# Fitting a minibinder to the G domain of GTP-binding protein 4

Burying an oily side chain tends to favor binding, while burying a polar one costs it the company of water unless a new partner is waiting. The site studied here, on the OBG-type G domain of rat GTP-binding protein 4, presents both kinds across helices and loops. How should an 81-residue minibinder meet it?

Target sequence: RTLLLCGYPNVGKSSFINKVTRADVDVQPYAFTTKSLFVGHVDYKYLRWQVVDTPGILDHPLEDRNTIEMQAITALAHLRAAVLYVMDLSEQCGHGLKEQLGLFQNIRPLFINKPLIVVASKCEVKRIAELSEEDQKIFLDLQAEGFPVIETSTLTEEGVIQVKTEACDRLL

Starting binder: GILYIEPELKENDDYYEIRLEYDGDGVDLDDEEDVEEIKKSLKNTFDVLKKMNKKLSDYDLKIYKEDGKVYAVMKIYKKKQ

Co-folded model of the target and the binder:
């Protein structure tokens, strides 16, 4: 059972793994084709869950992928996983929220048969309620499509356990 | 369920082949729901890839158990052009 983290680089995926696992030795890079995966572990309802970050694989649009990258994408899409799509509310990652939504829509078809949760990260810097009306509509539309949207902060730990609980429960 | 992805890529002029390995205790080949879920996931992945790469034509899929592990082998055919 796996929680798969997706989203642009620097949206807080690695920080989330560190906080949700709380086990320092369980978050390690693994070689995977020509890329590295970061894998952590967490226990929930008497099961051990893997929490996976996929740098260089699911952190940019699917177009223009070579055969090796397609192999990696195929392997990750085959996992029995719940998907955590991380959107950086602060935009400190260097991408605006519309651009982050664009990536979500691009990779979403790979995961049509999987539970998917939108993680609105860095809420200690900016809350959804503090966004412009246009940007708030992004999250309202996602909620209307049936995707849970959960504000998180790895600094304050807000929402981190809620994301774990929601994702694991939906996969079970 | 445990992440044991051992993707092996074999490629020639006609196709490439991906073999996925995962823990056999997490998948029961006699359970139609488990097998069907794997098939649906791989078909969906192929459909997405085909939209993004017009050089792909079709695929074959084999799912089997060997030495207590479950393997899914996806052979993806290239268009002849």
């Amino acid at each position: 059972r796996t929680l798969l983290l997706c989203g642009y680089p620097n949206v807080g995926k690695s920080s989330f793994i560190n906080k949700v696992t709380r086990a320092d030795v369980d978050v390690q890079p693994y070689a995977f084709t020509t890329k590295s995966l970061f894998v952590g572990h967490v226990d929930y309802k008497y099961l051990r869950w893997q929490v996976v970050d996929t740098p260089g694989i699911l952190d940019h649009p699917l177009e223009d992928r070579n055969t090796i990258e397609m192999q990696a994408i195929t392997a990750l899409a085959h996992l029995r996983a719940a998907v955590l799509y991380v959107m950086d509310l602060s935009e400190q990652c260097g991408h605006g929220l519309k651009e982050q939504l664009g990536l979500f829509q691009n990779i979403r078809p790979l995961f049509i048969n999987k539970p998917l949760i939108v993680v609105a990260s860095k809420c200690e810097v900016k809350r959804i309620a503090e966004l412009s009306e246009e940007d708030q509509k992004i999250f309202l539309d996602l909620q209307a499509e049936g995707f849970p949207v959960i504000e998180t902060s790895t600094l304050t730990e807000e929402g981190v356990i809620q994301v774990k609980t929601e994702a694991c429960d939906r996969l079970l | 369920g445990i992440l044991y992805i051992e993707p092996e890529l074999k490629e020639n002029d006609d196709y490439y082949e991906i073999r996925l390995e995962y823990d056999g205790d997490g998948v029961d080949l006699d359970d139609e729901e488990d097998v069907e879920e794997i098939k649906k996931s791989l078909k969906n992945t192929f459909d997405v890839l085909k939209k993004m790469n017009k050089k792909l034509s079709d695929y074959d899929l084999k799912i089997y158990k060997e030495d207590g592990k479950v393997y899914a082998v996806m052979k993806i055919y290239k268009k002849k052009q």

All structures and binding effects here are computed, not measured, and may be mistaken. Each round alters the current lead, meaning the best design so far. Changed residues belong to the binder, and the residues they touch belong to the target.

## Round 1: I5D and T45I

The starting binder has no reliable pose, so neither loop residue I5 nor T45 in helix 1 has defined partners. What happens when the first gains a charge and the second loses its hydroxyl?

Prediction: Predicted affinity rises sharply, and this design becomes the current lead. I45 rests against target T74 and A77, while D5 makes no lasting contact. Isoleucine plausibly suits these small, methyl-bearing residues, though neither change is tested alone.

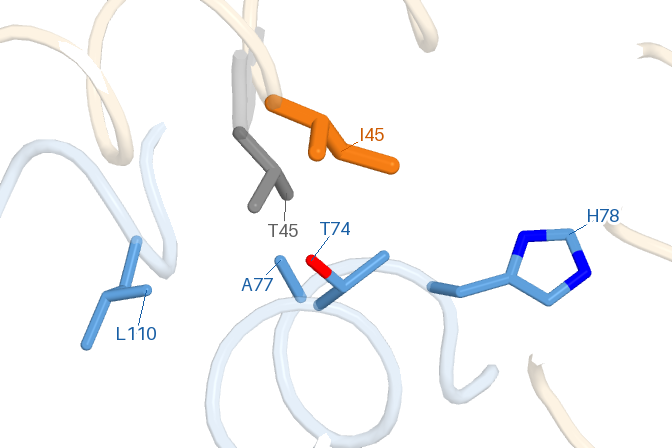
T45I beside target T74, A77, H78 and L110, with the old side chain gray, the new one orange and the target blue. Here and below, any dashes link polar atoms that lie close in one sampled model; the description keeps to bonds found in a majority of the models.

## Round 2: E6G, P7M and M52K

In the loop, E6 grazes F32 and A75, while P7 contacts T74 and A75 and hydrogen-bonds through its backbone to Q71. M52 in helix 1 lies against L62, R65, E69, M70 and I73. How does a looser loop fare alongside a charge at 52?

Prediction: The combination is predicted to be harmful. The binder shifts, G6 loses contact, and M7 stays in place without the hydrogen bond. K52 bonds to the backbone of target L58, H60 and L62 but leaves M70, suggesting a poor trade for methionine's packing.

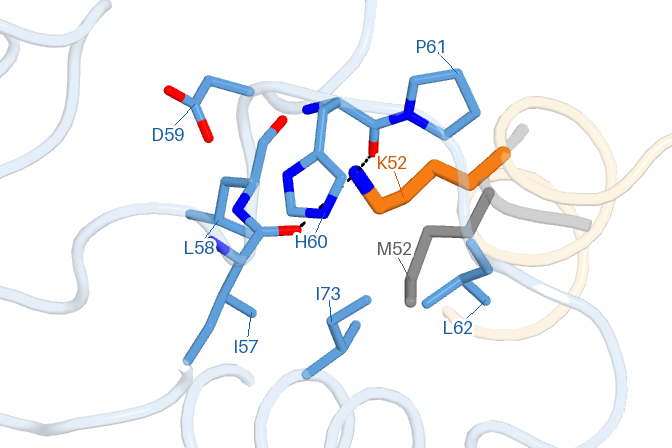
M52K near target L58, H60, L62 and I73, with the old binder overlaid on the new pose.

## Round 3: E6K, L20I and L56Q

Loop residues E6 and L56 only brush the target, at F32 and A75 and at M70 respectively. L20 in strand 2 leans on H78. What follows from reversing a charge, moving a branch and adding an amide?

Prediction: Predicted affinity falls steeply, and no reliable pose remains. The modest original contacts do not explain so large a loss.

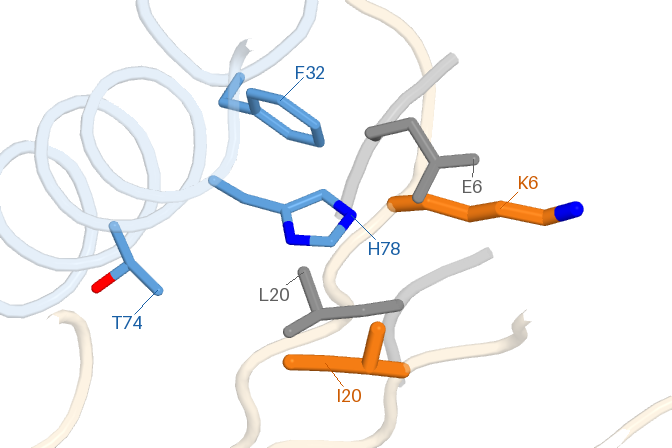
E6K and L20I with target F32, T74 and H78.

## Round 4: L3V, L9F and L49Y

Loop residue L3 touches Y30 and L79, L9 in strand 1 touches Q71, and L49 in helix 1 touches M70. How do one smaller side chain and two aromatic rings compare?

Prediction: The predicted effect is negative. V3 moves to target L37, V39 and Q50, F9 adds T67, and Y49 hydrogen-bonds to T74. However, binder P7 loses its hold on Q71 and T74, and binder Y16 leaves M70. The rings may displace useful neighbors.

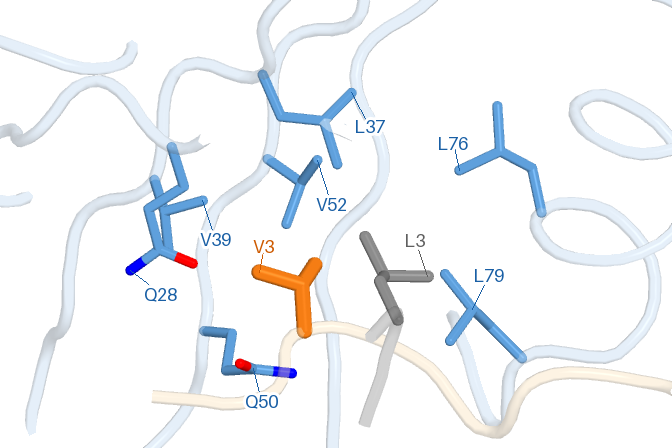
L3V among target L37, V39, Q50 and L79.

## Round 5: L3I and K51Y

L3 again starts against Y30 and L79. K51 in helix 1 contacts L62 and hydrogen-bonds to the backbone of N106. What do an isomer and a ring do here?

Prediction: Predicted affinity is lower. I3 relocates to target L37, V39, Q50 and V52. Y51 touches L62 and N106 without the hydrogen bond, and binder I18 leaves T74. Those losses may outweigh the new packing.

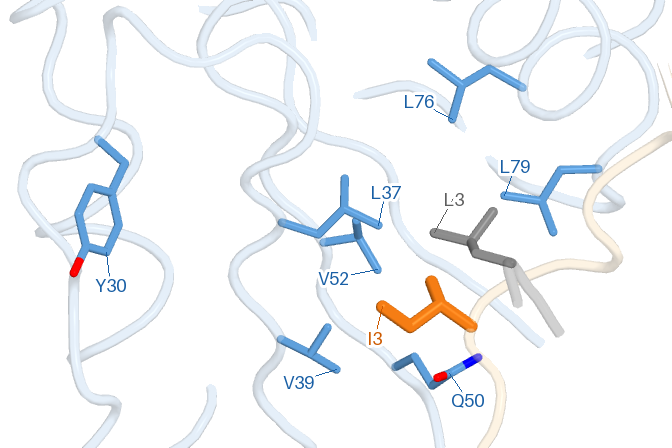
L3I among target Y30, L37, V39 and V52.

## Round 6: Y4F and M52K

Loop residue Y4 has no lasting partner, while M52 spans L62, R65, E69, M70 and I73. What is the balance when one becomes oilier and the other charged?

Prediction: Predicted affinity falls as the pose shifts. F4 finds target L37, L76 and L79, but K52 keeps only I73 and gains a bond to the L62 backbone. Both designs containing K52 trail the current lead, hinting that this spot prefers an uncharged chain.

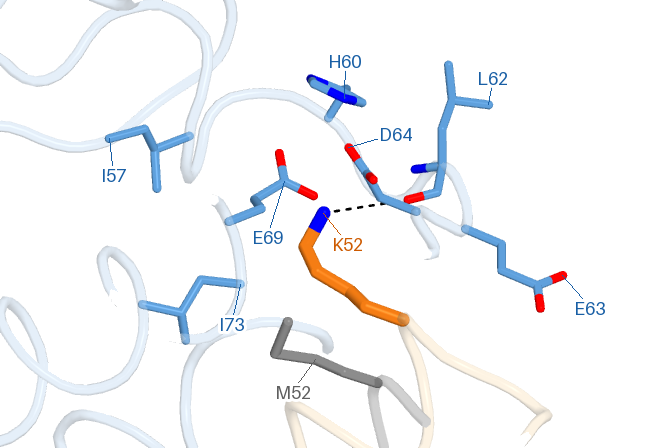
M52K near target L62, E69 and I73.

## Round 7: Y4F, E8M and Y16Q

Y4 is free of steady contacts, E8 in strand 1 skims Q71, and Y16 in strand 2 covers T67 and M70. How does this redistribution of polar groups turn out?

Prediction: The predicted effect is strongly negative, leaving no dependable pose. Y4F allowed a pose in round 6, so suspicion falls on the other changes, especially the loss of the ring over target M70.

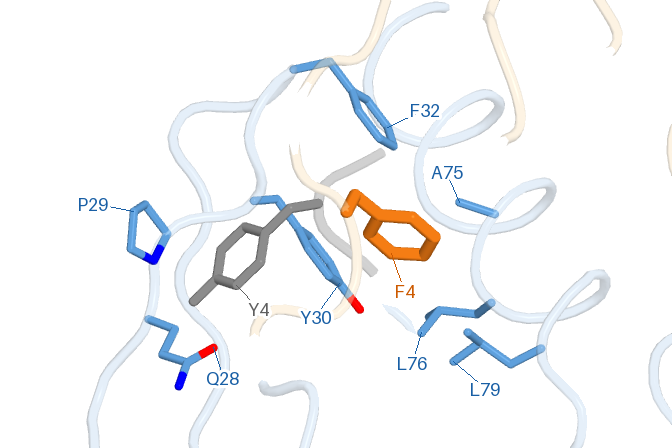
Y4F near target Y30, F32, L76 and L79.

## Round 8: E6F and N44W

E6 lightly meets F32 and A75, and N44 in helix 1 hydrogen-bonds to the backbone of P109. What do large aromatics bring?

Prediction: The pair is predicted to be harmful. F6 spreads over target Y30, F32, A72, A75 and L76. W44 keeps the hydrogen bond and packs against A77 and the stretch from P109 to I112. Binder L3 loses L79 and P7 loses T74, but the contacts do not clearly explain the result.

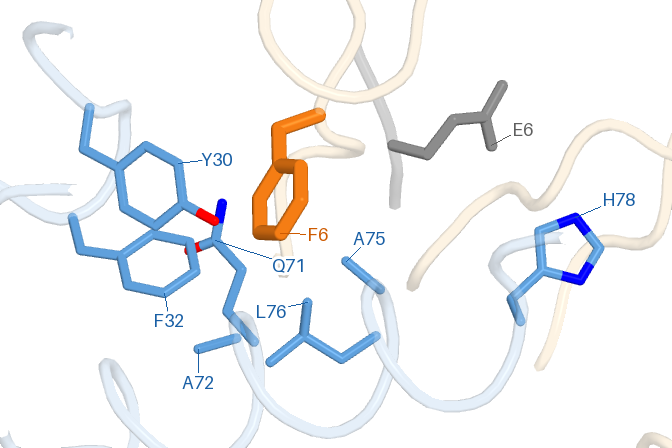
E6F among target Y30, F32, A72, A75 and L76.

## Round 9: I2L, E6R and L9V

Loop residue I2 grazes Q50, E6 grazes F32 and A75, and L9 rests on Q71. How do two reshaped oily residues and a charge reversal perform?

Prediction: Predicted affinity drops. L2 reaches target L37, V52 and L79, R6 meets A31 and F32, and V9 stays on Q71. The cost may lie elsewhere, as binder I18 leaves T74 and N44 loses its bond to P109.

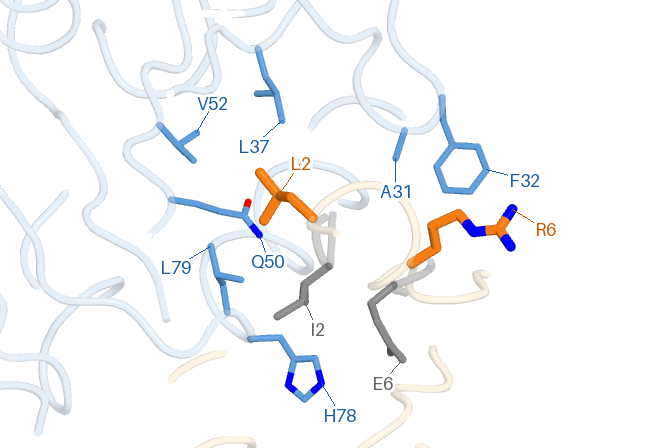
I2L and E6R with target A31, F32, L37, V52 and L79.

## Round 10: L9A, L20V and D47K

L9 rests on Q71 and L20 on H78, while D47 in helix 1 has no steady partner. What comes of trimming both leucines and reversing that charge?

Prediction: Predicted affinity is much higher, and this becomes the current lead. In a shifted pose, A9 touches target T67 and Q71, and the backbone hydrogen bond to Q71 passes from binder P7 to A9. V20 only skims T74 and H78, K47 meets P109, and binder L3 settles on F32 and H78. Smaller side chains may let the strands approach more closely, though the credit is shared.

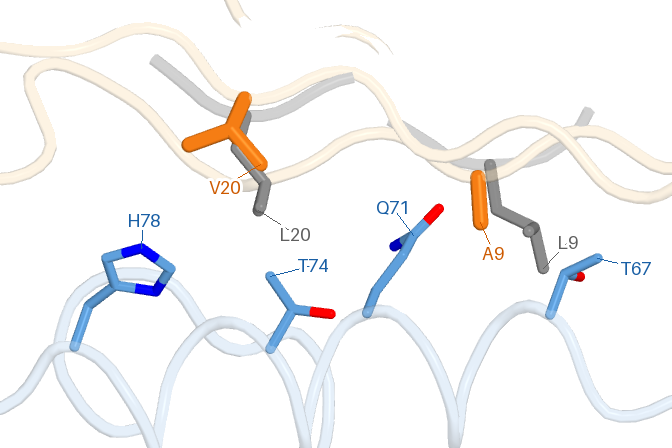
L9A and L20V with target T67, Q71, T74 and H78, the old binder overlaid on the new pose.

## Round 11: L3H, E6Y and K51Q

L3 now contacts F32 and H78. E6 touches F32 and T34, hydrogen-bonding to the latter's backbone, and K51 lies against N106. How do largely neutral, polar replacements fare?

Prediction: The set is predicted to be very harmful. H3 merely brushes target L79, Y6 meets A31 and F32 but loses T34, and Q51 stays on N106. The Q71 bond reverts from binder A9 to P7, suggesting that the previous fit is partly undone.

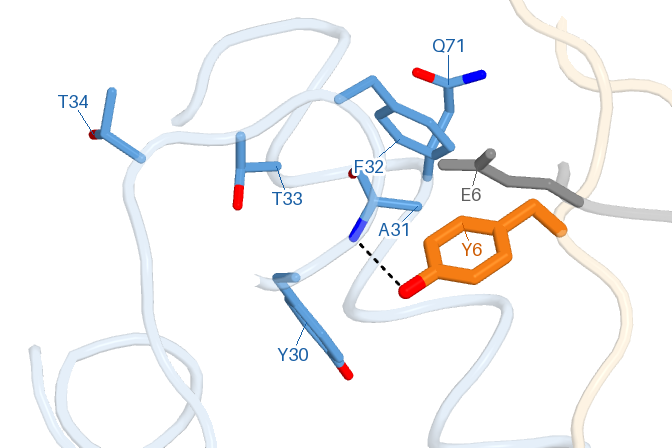
E6Y beside target A31, F32 and T34.

## Round 12: V20L, I45D and V73I

V20 skims T74 and H78, I45 sits against T74, A77 and L110, and V73 in strand 4 has no steady target contact. What results from two larger oily residues and a new acid?

Prediction: Predicted affinity plunges, with no reliable pose. L20 was present in earlier docked designs, so I45D is the likelier cause: it would bury a charge with no compensating partner.

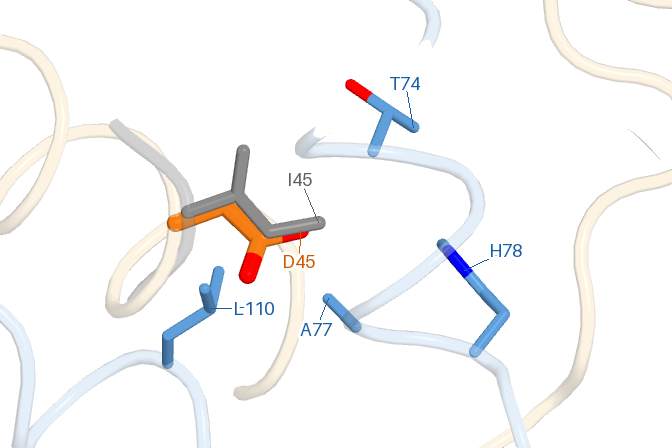
I45D near target T74, A77 and L110, with the two designs superimposed.

## Round 13: Y4F, S41T and L42A

Y4 just reaches F32, while S41 and L42 in helix 1 both graze H78. What does adjusting these marginal contacts do?

Prediction: The trio is predicted to be helpful and becomes the current lead. T41 packs against target H78, A42 withdraws, F4 still only grazes F32, and binder I18 regains T74. An added methyl beside a smaller neighbor may seat the helix better.

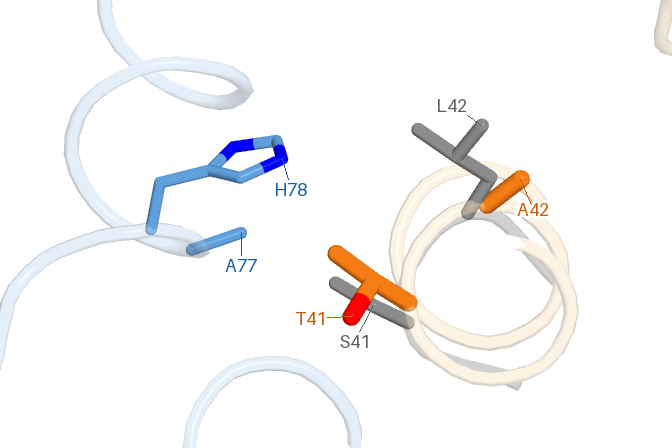
S41T and L42A beside target A77 and H78.

## Round 14: I18H, K51L and K55R

I18 in strand 2 contacts M70 and T74. K51 touches N106 and hydrogen-bonds to the Q105 backbone, and loop residue K55 forms a salt bridge with D64. How does recasting all three work out?

Prediction: Predicted affinity is far lower, and the pose becomes unreliable. Histidine may be too polar for target M70, and leucine's side chain cannot hydrogen-bond. Arginine keeps the charge, but its effect cannot be separated.

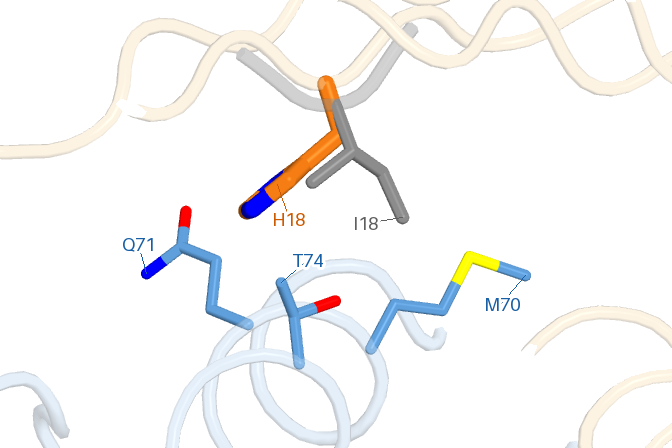
I18H near target M70, Q71 and T74, with the two designs superimposed.

## Round 15: E6L, Y22W and K40M

E6 rests on F32, loop residue Y22 packs and hydrogen-bonds with H78, and K40 in helix 1 brushes N113. What is the effect of making each oilier?

Prediction: The predicted effect is heavily negative, and the binder shifts. L6 only grazes target A31 and L37, M40 has no lasting partner, and W22 touches H78 without the hydrogen bond. Binder L3, P7 and A9 lose H78, T74 and T67 respectively, suggesting a looser grip on the target helix.

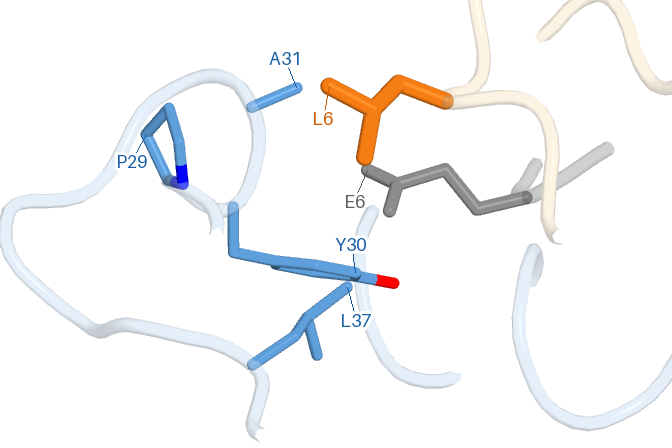
E6L near target A31 and L37, with the old binder overlaid on the new pose.

## Round 16: L3E, A9S and T41L

L3 contacts F32 and H78, A9 touches T67 and bonds through its backbone to Q71, and T41 meets H78. How do an acid, a hydroxyl and a longer chain compare?

Prediction: Predicted affinity declines. S9 still hydrogen-bonds to target Q71, L41 adds A77, and binder F4 gains A75, H78 and L79. E3 loses steady contact, which may outweigh those gains.

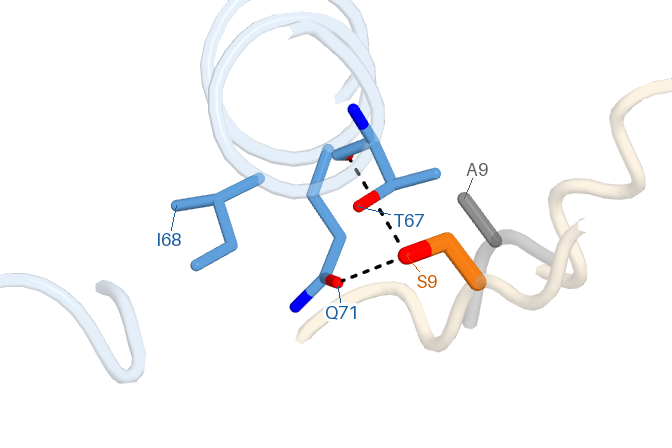
A9S beside target T67, I68 and Q71.

## What the target wants

The best design overall comes from round 13 and carries Y4F, I5D, L9A, L20V, S41T, L42A, T45I and D47K. Its modelled interface is confident, and its predicted affinity is far higher than at the start.

Final binder: GILFDEPEAKENDDYYEIRVEYDGDGVDLDDEEDVEEIKKTAKNIFKVLKKMNKKLSDYDLKIYKEDGKVYAVMKIYKKKQ

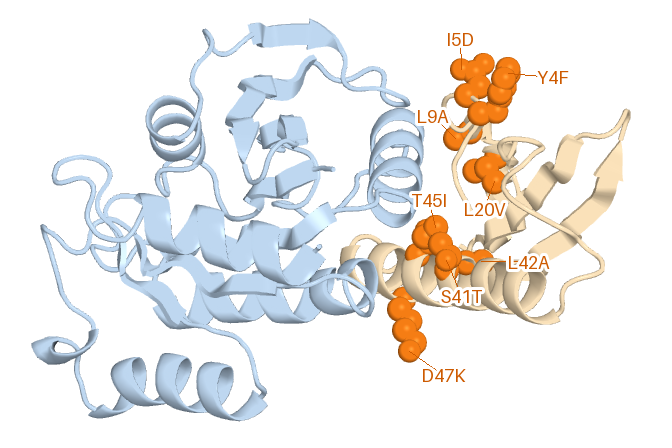
The final complex, with the target pale blue, the binder pale orange and changed side chains as orange spheres.

The predictions favor a nonpolar cover for the target helix. Binder I45 meets T74 and A77, Y16, I18 and L49 surround M70, and P7 lies on T74 and A75. M52 reaches target L58, L62 and I73, V48 meets I107, P109 and L110, and L3 spans F32 and H78. Compact side chains appear to suit binder positions 9, 20 and 42.

Around this core, the predictions favor polar groups with partners: the binder's A9 backbone with target Q71, Y22 with H78 (also touched by T41), K51 with the Q105 backbone, and K55 with D64. Every design replacing binder L3, E6 or K51 fares worse, though always with other changes present. The predictions argue against charge at binder positions 45 and 52, polar replacements at 16 and 18, and bulk that gains contacts while dislodging its neighbors.